The target is a bacterial FAS1-like dehydratase domain-containing protein.

Target sequence: MAKKLLVYDELEVGRKFKPATYTLTKETIGKYAEAVEDRNPLYLDEAQAKNSAFKGLISHPTTAAIYSLASIMTEGEMPPGGIHAKQFFEFHTPARPGDALTTTATVVDKYIKREKKYVVFETTTVNQKGEKIVTGKMTAIIPQ

Starting antibody Fv, numbered sequentially along each chain: VH: QVQLQQSGAELVKPGASVKLSCKASGYTFTDYFINWVRQRPEQGLEWIGWILPEYSFPQYNEKFKGKATLTTDTSSSTAYMQLSRLTSEDSAVYFCARKYYNEALDYWGQGTLVTVSA VL: DIVMTQSPATLSVTPGDRVSLSCRASQSIRGKLHWYQQKSHESPRLLIKYASTLQSGIPSRFSGSGSGSDFTLSINSVEPEDVGVYYCQNIYGMPPTFGAGTKLELK

Predicted starting complex, target first:
Amino acid sequence: MAKKLLVYDELEVGRKFKPATYTLTKETIGKYAEAVEDRNPLYLDEAQAKNSAFKGLISHPTTAAIYSLASIMTEGEMPPGGIHAKQFFEFHTPARPGDALTTTATVVDKYIKREKKYVVFETTTVNQKGEKIVTGKMTAIIPQ
Amino acid sequence: QVQLQQSGAELVKPGASVKLSCKASGYTFTDYFINWVRQRPEQGLEWIGWILPEYSFPQYNEKFKGKATLTTDTSSSTAYMQLSRLTSEDSAVYFCARKYYNEALDYWGQGTLVTVSA
Amino acid sequence: DIVMTQSPATLSVTPGDRVSLSCRASQSIRGKLHWYQQKSHESPRLLIKYASTLQSGIPSRFSGSGSGSDFTLSINSVEPEDVGVYYCQNIYGMPPTFGAGTKLELK
């Protein structure tokens, strides 16, 4: 079944997206750290991480790119020609192996600039304890 | 003033279900998680789960999965907990309490007594 | 689950006493602990956040200390209104578990 595409005219300001949960694993953390070539022991070495201020493994901060879009993606995919133009993250509590990370999203702005259709989303991700992990602001170009 | 007003006491038979309510006032209901806590006689406090009210999206203590179902109705600023397949071990006072993200449970409802008796 | 062990189970006091209530976690919880007070026929009331941060509106005679796995709630001069049960809550692990409580009563 073909997935629905995001459509600019359907993304009204104030539109809220269904929550989506991403389960973060030690394997995912390691694979992401390898992929971005950041071998910090906090992401890879449980013994060293336990002796750190974090008292255990944590996820690389930019792993948020994987799970911060989950809520939006439950309702549609980027259409052909769509662009992920800007991304801001504000990090609060580190994500850890075994966390169930729930992200919510809201459309907060939309505008046309130089004939391109921009949509701005704000996202919030919490862990299974309800602790705030990351908030984000993502700007996309969504062609009709 | 922040207030969480809970529904009245319930007397039910084993095997039945009950739906408890928690009506919020004095704050923006959708800005806070609603948590549910059980207090059995002489056994202290047990966390049941929390719910994101805007989305009616819950997270449960594994111990209570299948026993408790959390929902919300944002139009009435009310959180609900349904308890199913009740046994005498479910006889307790049930509290709702609000929580802002990394904060603590700062305001609690008055509690609802559930008594399961043959 | 992380087990929270509170001691003593009951503490009998005279107004004016300095008292300490103990809470020990089965593993380190890094100061991720809250304290609540529950008076007879009432709901719990938040006293202390993150082991040592006094909640707004709570009298300054209450204080909390500790880190790792050993925590203490102190009352530097007990008043009659302090009678009740005191619960610690682990917020490091999932589920956030409570201790069994310490009952504070008057002699």

Nothing here is measured: structures and binding effects alike are computational predictions.

The first round pairs H:F33S with L:G93L (H: and L: mark the binder's heavy and light chains; target residues have no prefix). H:F33, in CDR-H1, rests on target G130, while L:G93, in CDR-L3, grazes K129. In the computational screen, the pair is predicted to weaken binding greatly, and the starting design remains the parent sequence. No reliable pose emerges. Serine may leave the exposed backbone of G130 without its flat aromatic cover, or leucine may crowd the loop; the effects cannot be separated.

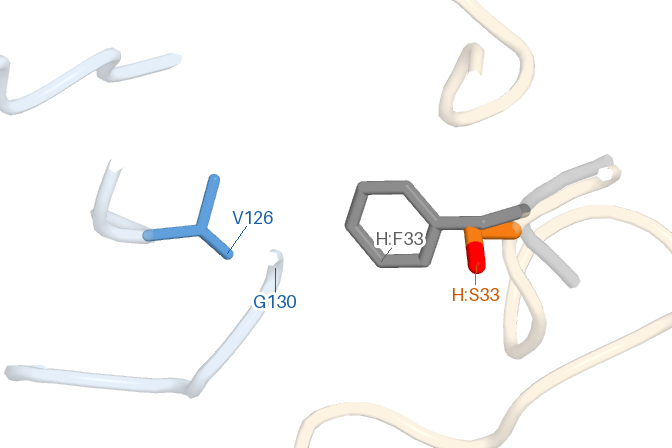
H:F33S beside target V126 and G130, with the old side chain gray, the new one orange and target residues blue. These views use one predicted model apiece and draw its polar contacts as dashes; the text counts only contacts that most of the models share.

Round two alters the binder by H:F57N, replacing a CDR-H2 ring that lies against P19 and T102. Its predicted grip is thereby loosened sharply, and the swap is dropped. The variant cannot be placed with confidence. A small polar amide is probably a poor partner for the nonpolar surface of a proline ring and a threonine methyl group.

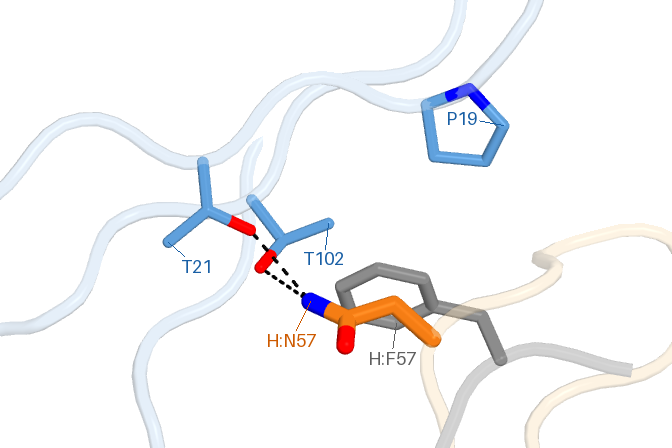
H:F57N with target P19, T21 and T102.

Round three makes L:M94Y in CDR-L3, where methionine leans on Q128 and K129. What the swap produces is tighter predicted binding, and the variant becomes the parent sequence. Tyrosine meets the same residues, perhaps offering their long side chains a broader, stiffer surface. The gain comes although H:N102 loses its hydrogen bonds to T93 and the K132 backbone.

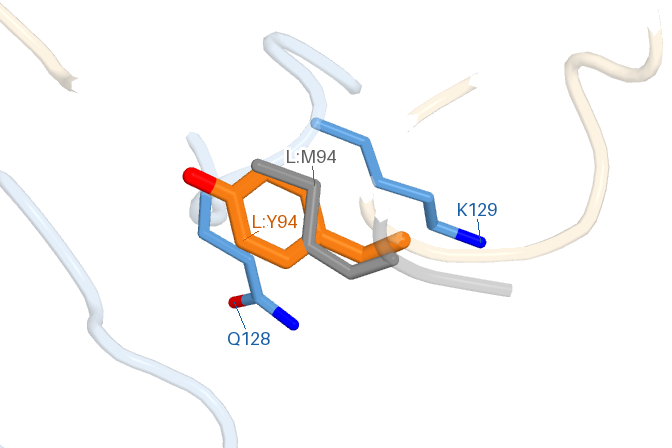
L:M94Y with target Q128 and K129.

Round four combines H:E54Q and H:N102V. H:E54, in CDR-H2, forms a salt bridge with K16; H:N102, in CDR-H3, touches K129 and E131 and shares a backbone hydrogen bond with G130. The predictions suggest that these swaps may render the binder far less potent at binding than the parent sequence, so neither is kept. No dependable pose is found. Glutamine gives up the charge, and valine replaces a polar amide with a branched hydrocarbon; either could be responsible.

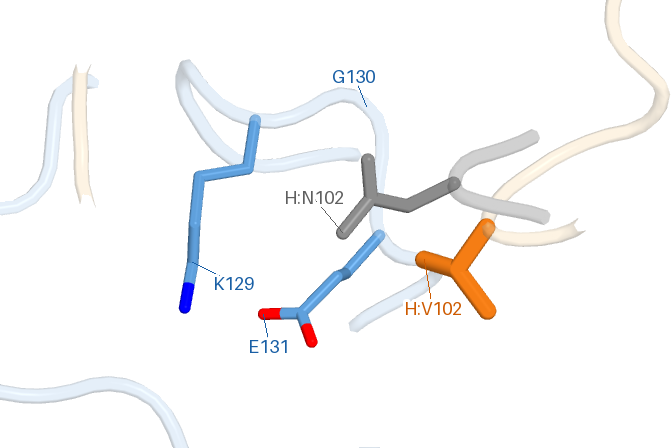
H:N102V laid onto the parent's pose, with target K129, G130 and E131.

Round five brings H:F57S and H:Y101S. The former ring contacts P19 and T102, and the latter, in CDR-H3, lies against V126 and K132. For the modelled complex, this is a strongly affinity-reducing change, and it is discarded. The variant's placement is uncertain, but serines are presumably too short to cover either patch. Round two suggests that losing H:F57 could suffice, leaving the share due to H:Y101 unknown.

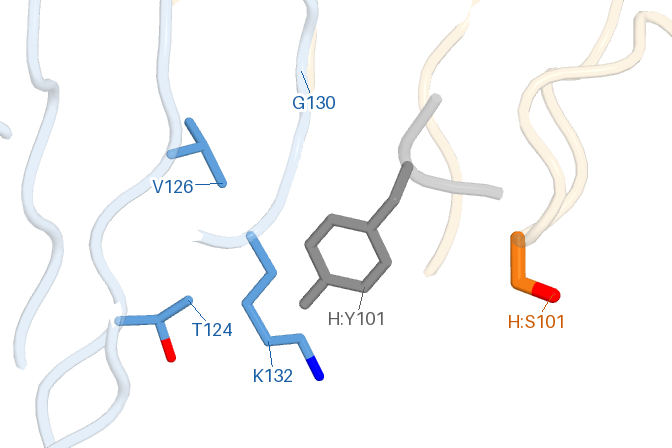
H:Y101S laid onto the parent's pose, with target T124, V126, G130 and K132.

Round six changes CDR-L1 with L:I29W and L:R30G. The isoleucine has no lasting target contact, and the arginine only brushes A53, F54 and K55. The screen predicts stronger binding, and both swaps enter the parent sequence. Neither new residue holds on to the target, and the salt bridge from L:K32 to E131 disappears, so the contacts do not explain the gain. Removing a positive charge near K55 and R96 might help, as might a reshaping of the loop.

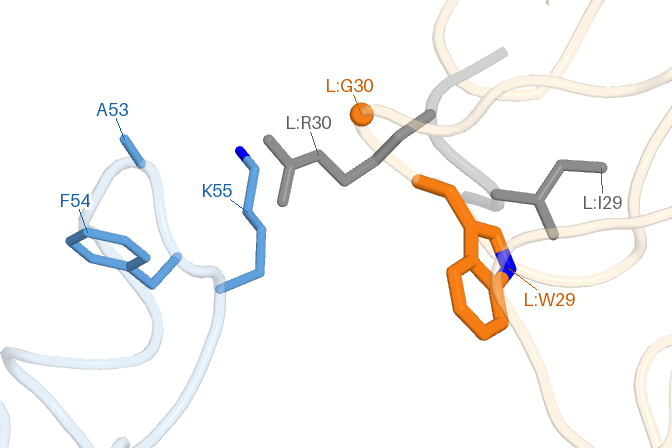
L:I29W and L:R30G with target A53, F54 and K55.

In round seven the binder is altered by H:Y55W, at a CDR-H2 tyrosine touching K16, P19 and T104. Its computed grip is loosened, and the parent sequence stands. Tryptophan retains only the P19 contact, suggesting that the larger ring settles poorly in this version of the loop.

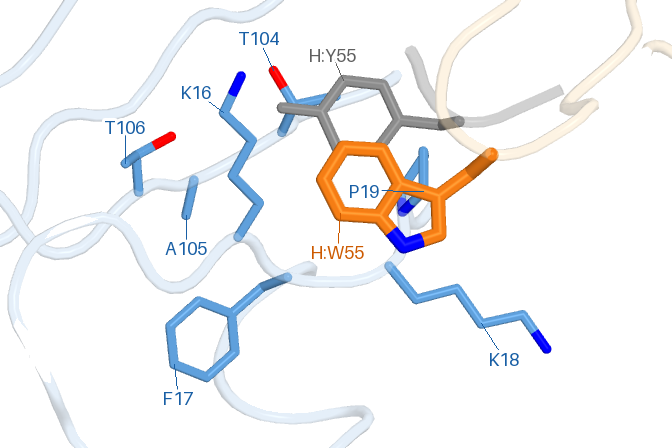
H:Y55W among target residues including K16, P19 and T104.

Round eight tries H:E54D, shortening the side chain that pairs with K16. What this produces in the model is weaker binding, so glutamate stays. Aspartate still touches K16 and keeps the salt bridge, and the contacts alone do not account for the loss. Glutamate's extra methylene may let the charges meet with less strain.

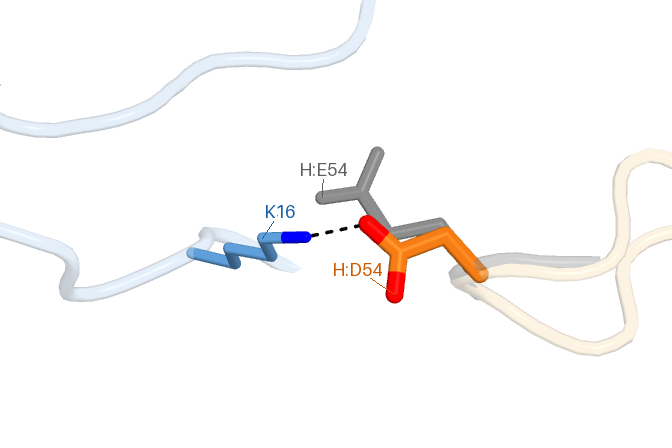
H:E54D with target K16.

Round nine makes L:G30N, at a glycine with no persistent target contact. The swap is expected to leave the binder about as potent at binding as the parent sequence, which is retained. Asparagine also fails to engage the target, which may be why either neutral residue serves.

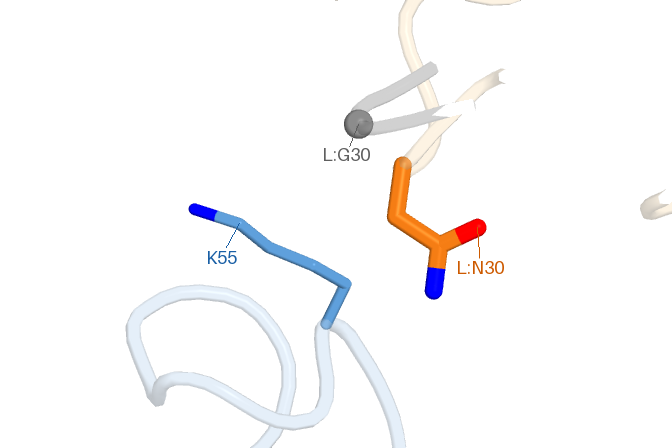
L:G30N with target K55.

Round ten applies L:Y94K to the ring resting on Q128 and K129. For the complex, this is predicted to be a strongly affinity-reducing change, and tyrosine is kept. The model settles on no trustworthy pose. Methionine and tyrosine both supply uncharged packing surface, whereas lysine probably brings an unwelcome positive charge close to K129.

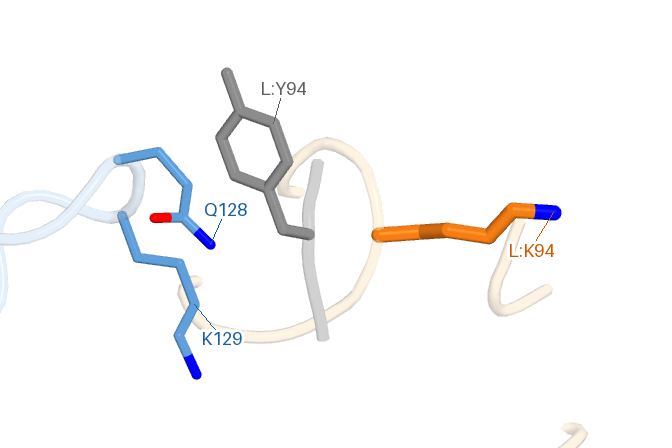
L:Y94K laid onto the parent's pose, with target Q128 and K129.

Round eleven couples H:Y55W with H:P58A in CDR-H2. The tyrosine meets K16, P19 and T104, while the proline makes no stable target contact. In the screen, the pair is predicted to weaken binding and is set aside. Tryptophan now spreads across P19, T102, T103, T104, T124 and V126, yet the wider contact brings no net benefit. The shifted ring or the loss of proline's rigidity may carry a cost.

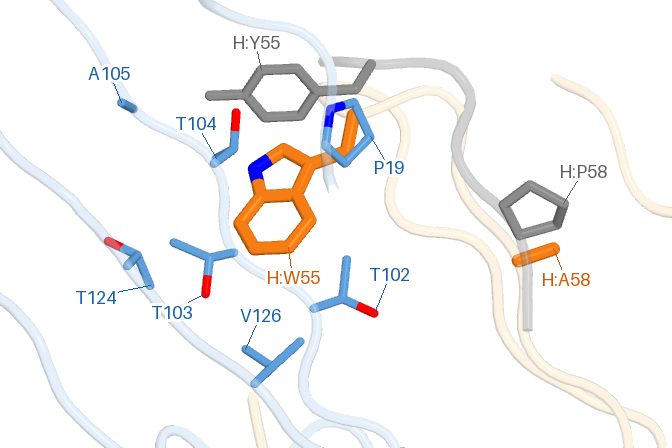
H:Y55W and H:P58A with target residues including P19, T102, T104, T124 and V126.

Round twelve alters the binder by H:Y101F and L:Y94G. H:Y101 covers T124, V126 and K132, and L:Y94 covers Q128 and K129. The modelled grip is thereby loosened greatly, and both tyrosines stay. No convincing pose results. Glycine removes an entire packing side chain, making it a plausible cause, but the missing hydroxyl of H:Y101 could also matter.

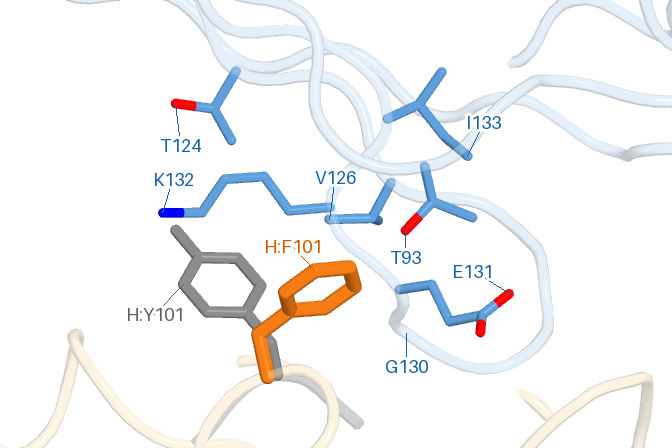
H:Y101F laid onto the parent's pose, with target residues including T124, V126 and K132.

Round thirteen joins H:P53V to H:Y55W. This CDR-H2 proline has no sustained target contact, and the tyrosine again lies against K16, P19 and T104. What the pair produces is tighter predicted binding, and both swaps pass into the parent sequence. Tryptophan sits on P19 and T104, valine makes no steady contact, and H:N102 regains its hydrogen bonds to T93 and the K132 backbone. Since H:Y55W alone is unfavorable, H:P53V appears to make the difference, perhaps by letting the loop accommodate the larger ring. Valine is not tested alone, so whether tryptophan adds anything remains open.

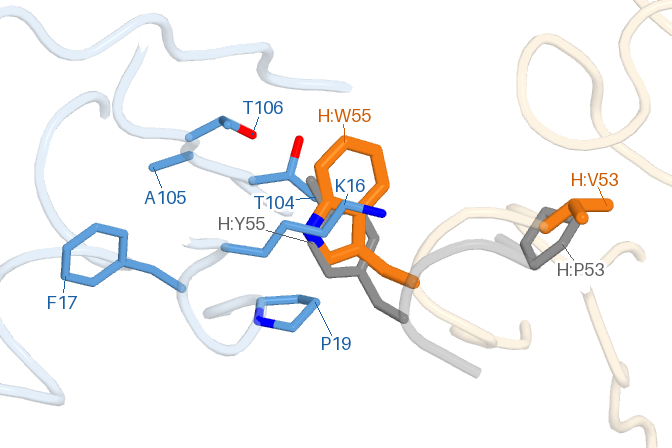
H:P53V and H:Y55W with target residues including K16, P19 and T104.

Round fourteen makes L:I91V in CDR-L3, where isoleucine just skims K129 and E131. By prediction, the swap may leave the binder about equally potent at binding, and it is not adopted. Valine makes a backbone hydrogen bond to K129, and L:K32 recovers its salt bridge with E131 but also approaches the like charge of K129. These attractions and the repulsion may roughly cancel.

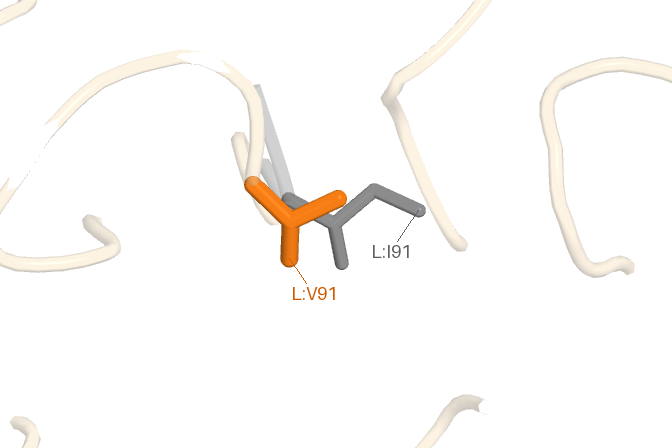
L:I91V, with no target residue near enough to be drawn.

The best design is that of round thirteen, carrying H:P53V, H:Y55W, L:I29W, L:R30G and L:M94Y. It is predicted to bind far better than the starting antibody, and its interface is modelled with confidence.

Final sequence: VH: QVQLQQSGAELVKPGASVKLSCKASGYTFTDYFINWVRQRPEQGLEWIGWILVEWSFPQYNEKFKGKATLTTDTSSSTAYMQLSRLTSEDSAVYFCARKYYNEALDYWGQGTLVTVSA VL: DIVMTQSPATLSVTPGDRVSLSCRASQSWGGKLHWYQQKSHESPRLLIKYASTLQSGIPSRFSGSGSGSDFTLSINSVEPEDVGVYYCQNIYGYPPTFGAGTKLELK

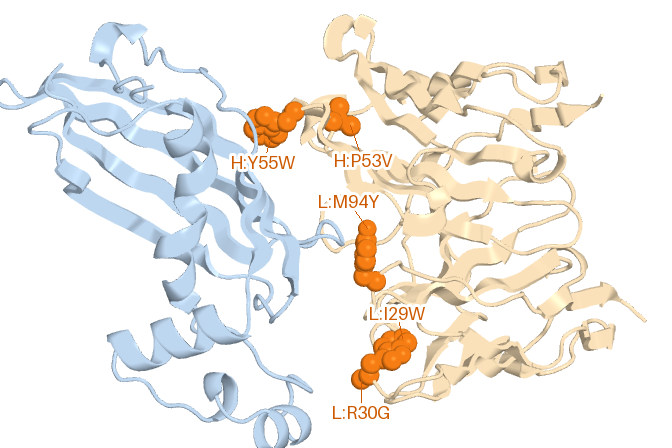
The final complex, with the target pale blue, the binder pale orange and side chains that differ from the start as orange spheres.

The predictions favor a binder that surrounds the target loop from Q128 to G130 with aromatic side chains, here H:F33, H:W50 and L:Y94. Hydrogen bonds accompany this packing, from H:W50 to the Q128 backbone, from the L:Y92 backbone to K129, and from H:N102 to T93 and the K132 backbone. The neighboring surface appears to want rings too: H:F57 on P19 and T102, and H:Y101 on T124, V126 and K132, although the latter, like H:F33 and H:N102, is changed only in paired swaps. Opposite K16, glutamate at H:54 is preferred to aspartate. Over P19 and T104, H:55 takes tyrosine, or tryptophan when H:53 is valine. At the rim, a small neutral residue serves at L:30.

The predictions argue against trading interface rings for small or polar side chains, and against placing lysine at L:94 beside K129. They also caution against judging a swap by its added contacts alone, since the fit of the surrounding loop seems to matter as well.